Designing a minibinder for ribosomal protein bL9

An arginine stands on a helix of the target, with a leucine and a methionine close by and a strand bearing two isoleucines alongside. This mix of charge and hydrocarbon marks our site on large ribosomal subunit protein bL9 from Bacteroidota. The binder is a helical protein of 79 residues that meets the site with its second and third helices. Every structure and binding outcome here comes from computation, and none has been measured.

The target sequence is: MQIIMLQDVDKVGYKHDVVTVKDGFGRNYLIPNGLAIIANKSNLGRLAEMTRREDAQEQKRLDEYKEIAKAVNGKTLEILAKAGTSGKIFGSITPLMVHTALESQYNVDIPRKKIVMPEGAKVLGEYELVLNLHKEVSATMNMNLTDESGKTTVREEEAPATSEEE

The starting design is: SSEAELLAELMERARRVPGVYELSLAEMRRLLDQAYRELLREEGLADEVSEDEIMQMASSGLMELAIEKEARAARRAQQ

Modelled complex:
Amino acid sequence: MQIIMLQDVDKVGYKHDVVTVKDGFGRNYLIPNGLAIIANKSNLGRLAEMTRREDAQEQKRLDEYKEIAKAVNGKTLEILAKAGTSGKIFGSITPLMVHTALESQYNVDIPRKKIVMPEGAKVLGEYELVLNLHKEVSATMNMNLTDESGKTTVREEEAPATSEEE
Amino acid sequence: SSEAELLAELMERARRVPGVYELSLAEMRRLLDQAYRELLREEGLADEVSEDEIMQMASSGLMELAIEKEARAARRAQQ
């Protein structure tokens, strides 16, 4: 029997795939448990309509992410943190802190999961921040990690954290 | 009543169930099956519709509810 998957099922198919399965497996397991539905003419037509809407929605989101990238790419993001005399920060910089700074400084709402935190951001200084906004859209920013007084350490020779993280 | 009219009535009934969009897909499937069997009894069609036809109707209803559930979740994420 032909079915439309409503959820990913290992070794059967992915959500919204049209697959052929043995009648007993479809009728007694997949369909009753809501994992799939019958691929009749009505359901196939509805799937096609939904696919067209999802493609249009994805294109709209892509355009939105392109606008965000244009607004922030190559720009500096200021992050405040407390640091000791060596310029080593107390604690760590989190994706939430970056998200909040992006919203306040550039008025963009970028999900935290799309923010790639720089490794070795344990001292004051400048870091490369990567935003993976979409599969085809990314932006790179300069993250300037400063003390609450607005200082950026100039002791890079004493704290070469970015060169050590390779 | 035509198949399209029966589906429209089934969906109208399903949408009125409090908390329907909070159900799992399995629970929605059972709800639609029961609601359609009840509708068929009310229309005097219970002996004229096969188990396969009931399964096909419940499957069509489940697809509609699943799409609506996802659309409602997307709207709440924007608020």
């Amino acid at each position: 029997m032909q079915i439309i998957m409503l959820q990913d099922v290992d070794k059967v198919g992915y959500k919204h795939d049209v697959v052929t399965v043995k009648d007993g497996f479809g009728r007694n397991y997949l369909i009753p448990n809501g994992l799939a539905i019958i691929a009749n003419k009505s359901n196939l037509g509805r799937l096609a309509e939904m696919t067209r809407r999802e493609d249009a929605q994805e294109q709209k989101r892509l355009d939105e992410y392109k606008e965000i990238a244009k607004a922030v790419n190559g720009k500096t993001l200021e992050i405040l943190a407390k640091a000791g005399t060596s310029g080593k920060i107390f604690g760590s910089i989190t994706p939430l802190m970056v998200h909040t700074a992006l919203e306040s400084q550039y008025n963009v709402d970028i999900p935290r999961k799309k923010i790639v935190m720089p490794e070795g951001a344990k001292v004051l200084g400048e870091y490369e921040l990567v935003l993976n906004l979409h599969k085809e859209v990314s932006a790179t920013m300069n993250m300037n990690l400063t003390d609450e007084s607005g200082k950026t350490t100039v002791r890079e020779e004493e704290a070469p954290a970015t060169s050590e993280e390779e | 009543s035509s198949e399209a009219e029966l589906l429209a009535e089934l969906m109208e009934r399903a949408r009125r169930v409090p908390g329907v969009y909070e159900l799992s897909l399995a629970e929605m499937r059972r709800l639609l099956d029961q609601a359609y069997r009840e509708l068929l009894r009310e229309e005097g069609l219970a002996d004229e519709v096969s188990e396969d036809e009931i399964m096909q109707m419940a499957s069509s209803g489940l697809m509609e509810l699943a799409i609506e559930k996802e659309a409602r979740a997307a709207r709440r994420a924007q608020q």

1. What happens if we make the swaps D52Q and S60K in the binder's third helix? The design scores far below the start, with no reliable bound structure. Binder Asp52 had formed a salt bridge with target Arg27, and binder Ser60 a hydrogen bond with target Asn43. Glutamine gives up the negative charge, while lysine adds a positive one near a helix that already carries target Arg46. Either could be costly, and we keep the starting design.

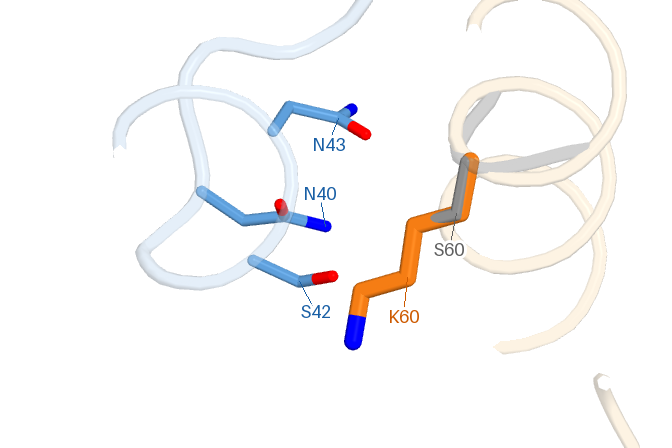
S60K laid onto the earlier design's pose near target Asn40, Ser42 and Asn43, with the old side chain gray, the new one orange and the target's residues blue. Throughout, dashed lines are the polar contacts of just the one model drawn; the text counts only contacts that most of the models share.

2. How does the second helix take L25F and R29H? This design ranks higher than the start. Binder Phe25 lies against target Leu6, Gln7 and Gly34, as the leucine did. Binder His29 keeps the arginine's contact with target Pro32 and adds Ile31. Flat rings may cover this largely nonpolar surface more fully, though we cannot divide the credit between them. Both swaps are carried forward.

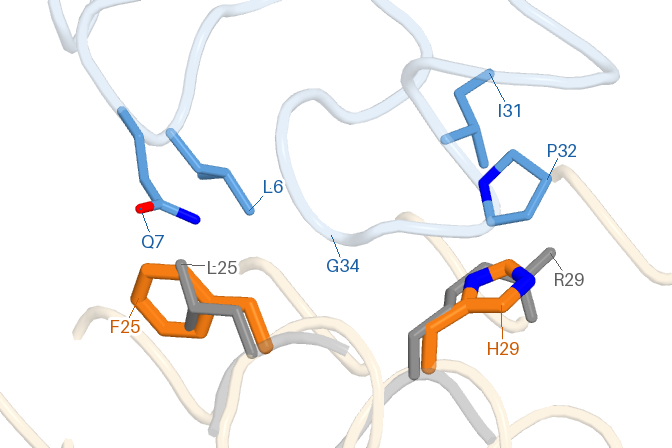
L25F and R29H with target Leu6, Gln7, Ile31, Pro32 and Gly34.

3. Suppose we replace two binder methionines, with M55Y and M63V? The pair is computed to be highly unfavorable, and no convincing complex emerges. Met55 had rested on target Arg27, Ile31 and Ile38, and Met63 on target Ile37, Asn43, Arg46 and Leu47. Methionine bends to fit an uneven surface. Tyrosine may be too rigid for the first spot, and valine too short for the second.

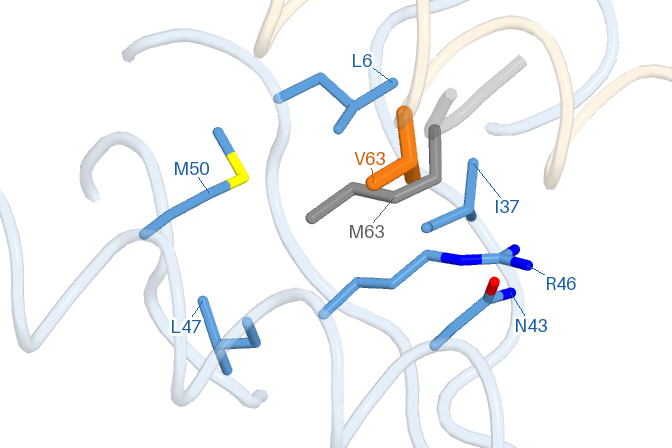
M63V with target Leu6, Ile37, Asn43, Arg46, Leu47 and Met50.

4. What if polar and nonpolar trade places, with M55Q and Q56L? We get a design expected to be a much weaker binder than the best design so far, and its placement is uncertain. Binder Met55 and Gln56 had both touched target Ile38. Glutamine is roughly as long as methionine, but its amide is poorly suited to lying among isoleucines. That is a plausible cause, although the leucine may contribute.

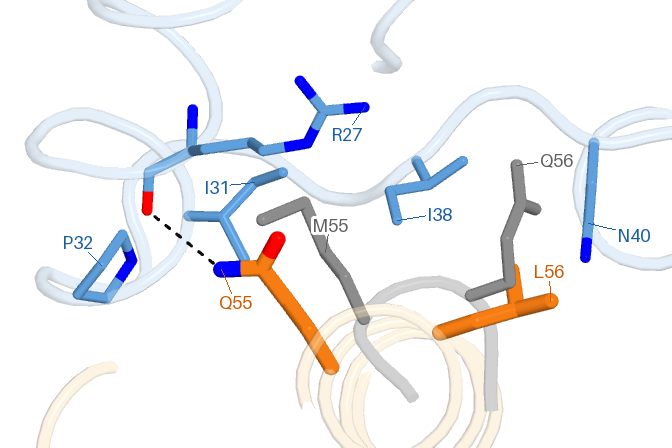
M55Q and Q56L with target Arg27, Ile31, Pro32, Ile38 and Asn40.

5. Where do L62A and E64F take us? The design ranks far lower and has no dependable pose. Binder Leu62 had covered target Leu6 and Ile37, which alanine is probably too small to do. Binder Glu64 had lain along target Arg46 and paired with its charge, and phenylalanine cannot form that salt bridge. This design alone cannot tell us which loss matters more.

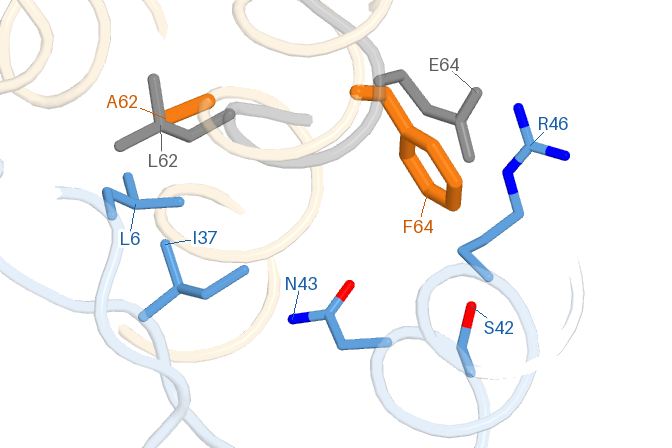
E64F and L62A laid onto the earlier design's pose, with target Leu6, Ile37, Ser42, Asn43 and Arg46.

6. What do you expect from F25Y together with E70L? It scores far below the best design so far, and the model cannot place it with confidence. Tyrosine adds a hydroxyl to the binder ring that sat on target Leu6, Gln7 and Gly34, where it may lack room or a partner. Leucine, meanwhile, removes the charge that paired binder Glu70 with target Lys15.

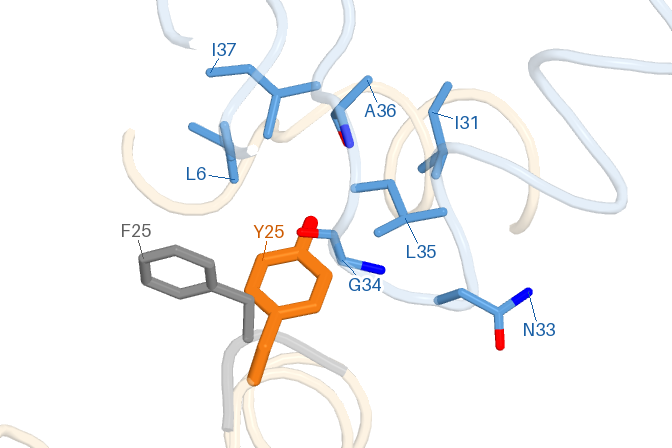
F25Y laid onto the earlier design's pose, with target Leu6, Ile31, Asn33, Gly34, Leu35, Ala36 and Ile37.

7. And if F25Y is paired with M55Y? This too is computed to be strongly unfavorable, without a trustworthy complex. Binder Phe25 had served the patch around target Leu6, and binder Met55 the patch around target Ile31. Each now receives a ring with a polar tip, which is costly to bury without a hydrogen bond. Both tyrosines are suspects, but neither has been tested alone.

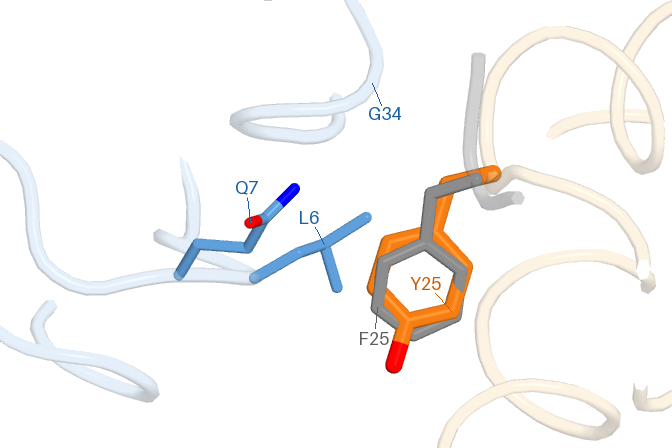
F25Y with target Leu6, Gln7 and Gly34.

8. How do A26S and M63W fare? The design is expected to bind far more weakly, and no clear pose is found. Binder Ala26 had touched target Asn33, and serine is a small, polar change there. Tryptophan is a much larger change, and may not fit where binder Met63 lay between target Ile37 and the helix bearing Arg46 and Leu47. Crowding is a reasonable guess, though the serine is not ruled out.

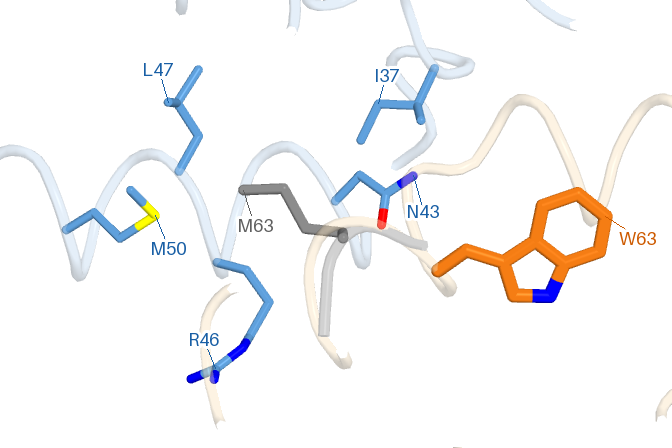
M63W laid onto the earlier design's pose, with target Ile37, Asn43, Arg46, Leu47 and Met50.

9. What follows when two binder glutamates go, in E64R and E70L? The design ranks far lower, with no settled position on the target. Glu64 had paired with target Arg46, and Glu70 with target Lys15. The swaps remove both salt bridges and put an arginine opposite an arginine. A shift toward positive charge probably suits this basic end of the site poorly.

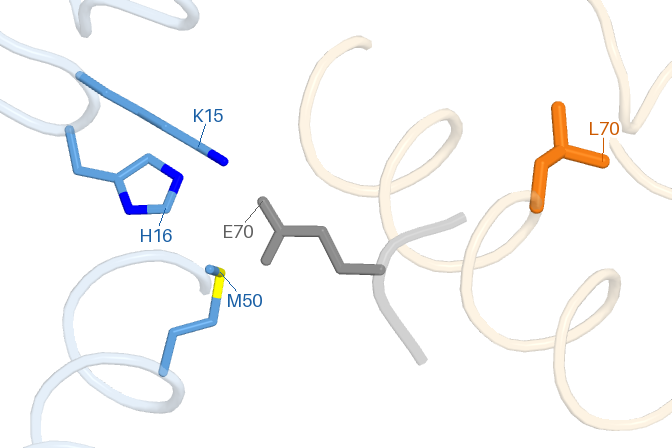
E70L laid onto the earlier design's pose, with target Lys15, His16 and Met50.

10. What about the aromatic pair H29F and M55W? It scores far below the best design so far and yields no credible bound structure. Binder His29 and Met55 had shared target Ile31, so larger rings at both positions may compete for space. Tyrosine, glutamine and tryptophan at binder position 55 have now all appeared in low-ranking designs. That suggests a preference for a slim nonpolar chain, although a second swap was always present.

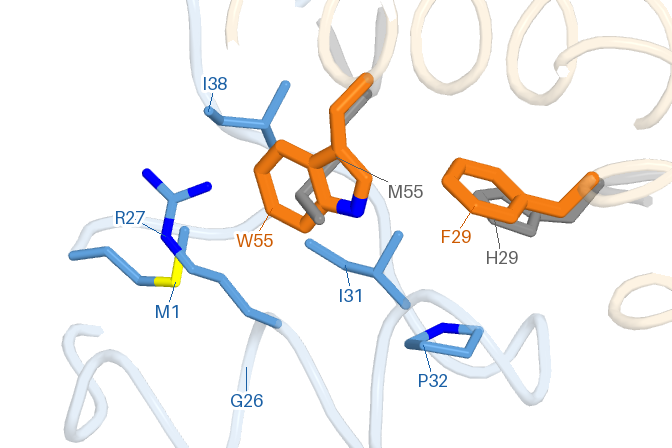
M55W and H29F with target Met1, Gly26, Arg27, Ile31, Pro32 and Ile38.

11. What comes of restoring an arginine with H29R while adding S59D? The design ranks about level with the best design so far. Binder Arg29 keeps the contacts with target Ile31 and Pro32 and adds a hydrogen bond to the Ile31 backbone. Binder Asp59, like the serine, lies on target Ile37 and Ile38 and bonds to the Ile38 backbone. However, binder Met55 slips away from target Arg27 and Ile38, perhaps cancelling the gain. Neither swap is kept.

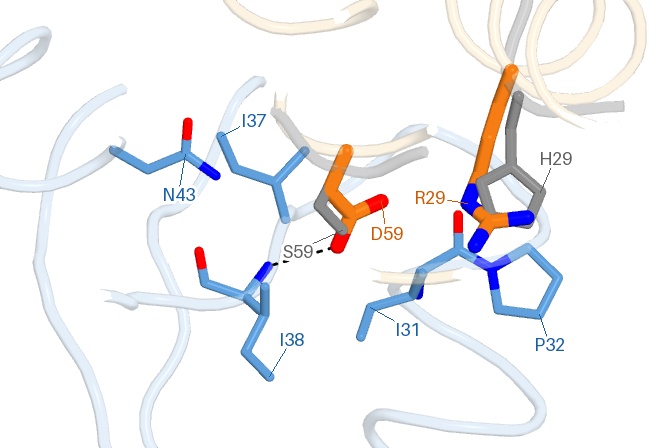
S59D and H29R with target Ile31, Pro32, Ile37, Ile38 and Asn43.

12. How does the third helix respond to S60E and M63F? The design is expected to be a stronger binder. Binder Ser60 had been only grazing the target, whereas Glu60 reaches a hydrogen bond with target Asn40 and rests on Ser42. Binder Phe63 keeps the methionine's partners and extends to target Leu6 and Met50. Elsewhere, binder Ser59 gains a hydrogen bond to target Asn43, and binder Met55 leaves target Ile38. Phenylalanine may fill a hollow that valine underfills and tryptophan crowds, though the glutamate could equally explain the gain. We carry both forward.

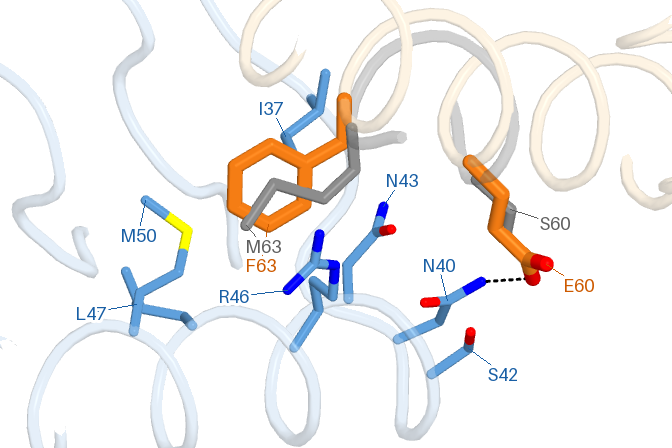
M63F and S60E with target Ile37, Asn40, Ser42, Asn43, Arg46, Leu47 and Met50.

13. What do M57G and E64P do to that same helix? They are computed to be very unfavorable, leaving the pose in doubt. Binder Met57 had no lasting contact with the target, while binder Glu64 had its salt bridge to target Arg46. Glycine loosens a helix and proline interrupts its backbone hydrogen bonds, so the damage may lie in the binder's own shape.

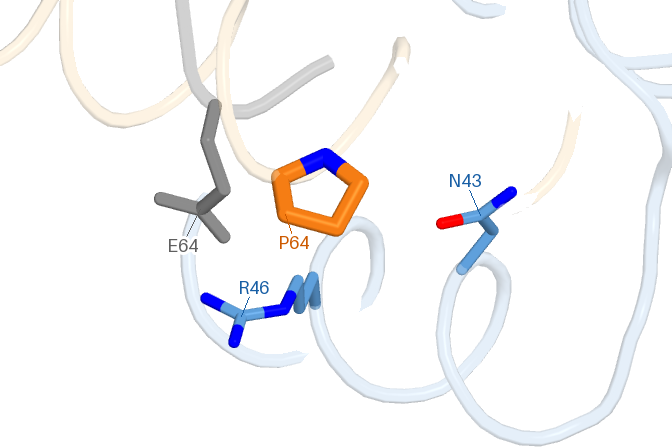
E64P with target Asn43 and Arg46.

14. What should we expect from R41A and A58V? This design scores above the best design so far, and both swaps stay. Neither binder position touches the target steadily, before or after. Hydrogen bonds from binder Gln56 to target Asn40 and from binder Ser59 to target Asn43 actually disappear, so the contacts do not explain the gain. A change in how the binder's helices sit together is one possibility.

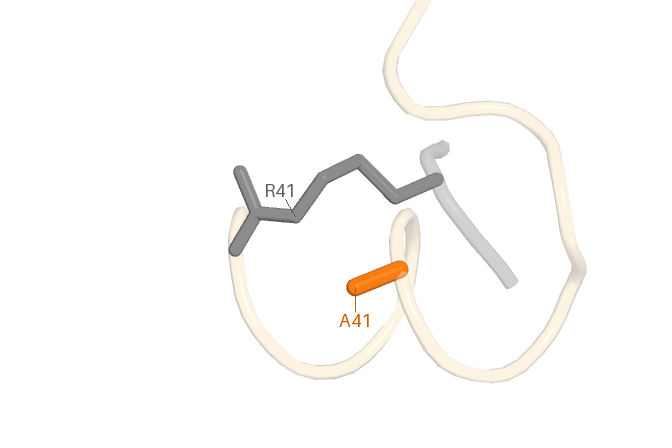
R41A, with no target residue near enough to be drawn.

15. What happens when E64P is combined with E43L? The design scores about the same, and we leave both swaps out. Binder position 43 makes no steady target contact as glutamate or leucine. Binder Pro64 gives up the salt bridge but still rests against target Arg46. That bridge therefore seems dispensable in this design. The glycine becomes the likelier culprit in design 13, although the rest of the binder also differs between the two.

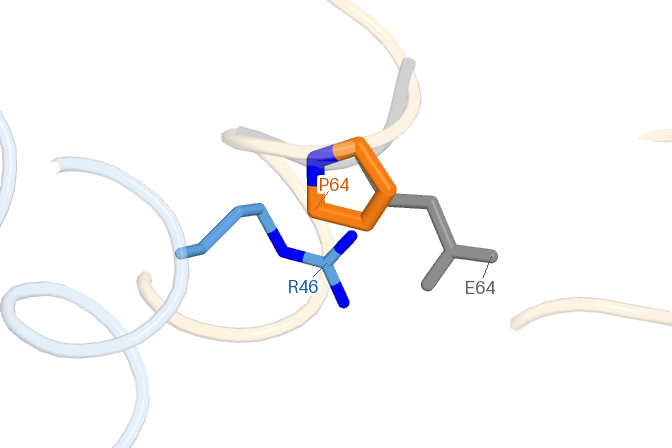
E64P with target Arg46.

The best design overall is design 14, which carries L25F, R29H, R41A, A58V, S60E and M63F. It ranks far higher than the start, and its interface is predicted with confidence.

Its sequence is: SSEAELLAELMERARRVPGVYELSFAEMHRLLDQAYRELLAEEGLADEVSEDEIMQMVSEGLFELAIEKEARAARRAQQ

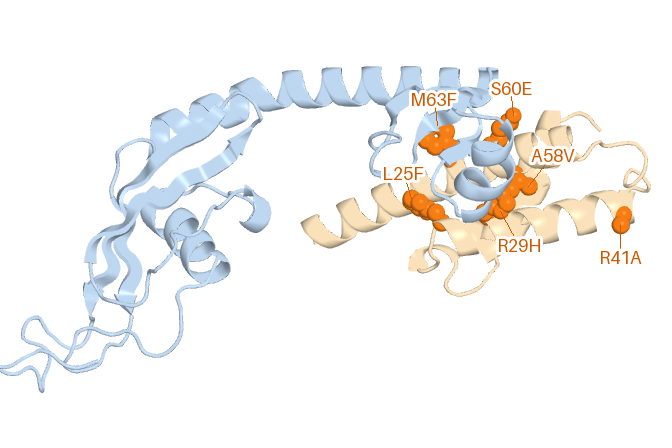
The whole final complex, with the target pale blue, the binder pale orange and the side chains that differ from the start shown as orange spheres.

So what does this target want from a binder? The predictions favor a nonpolar center: binder Phe63 spanning target Leu6, Ile37, Leu47 and Met50, flanked by binder Leu62 and Ile67. They also favor binder Phe25 against target Leu6 and Gly34, and a flexible binder Met55 against target Arg27 and Ile31. Histidine or arginine at binder position 29 can cover target Ile31 and Pro32, and serine or aspartate at 59 can bond to the backbone of target Ile38.

Around that center, the predictions favor acidic side chains, with binder Asp52 facing target Arg27, Glu60 facing target Asn40 and Glu70 facing target Lys15. Binder Glu64 pairs with target Arg46 but appears replaceable. They lean against positive charge at binder positions 60 and 64, tyrosine at 25, rings or an amide at 55, valine or tryptophan at 63, alanine at 62 and glycine at 57. Because every swap came with a partner, these preferences are inferences from pairs.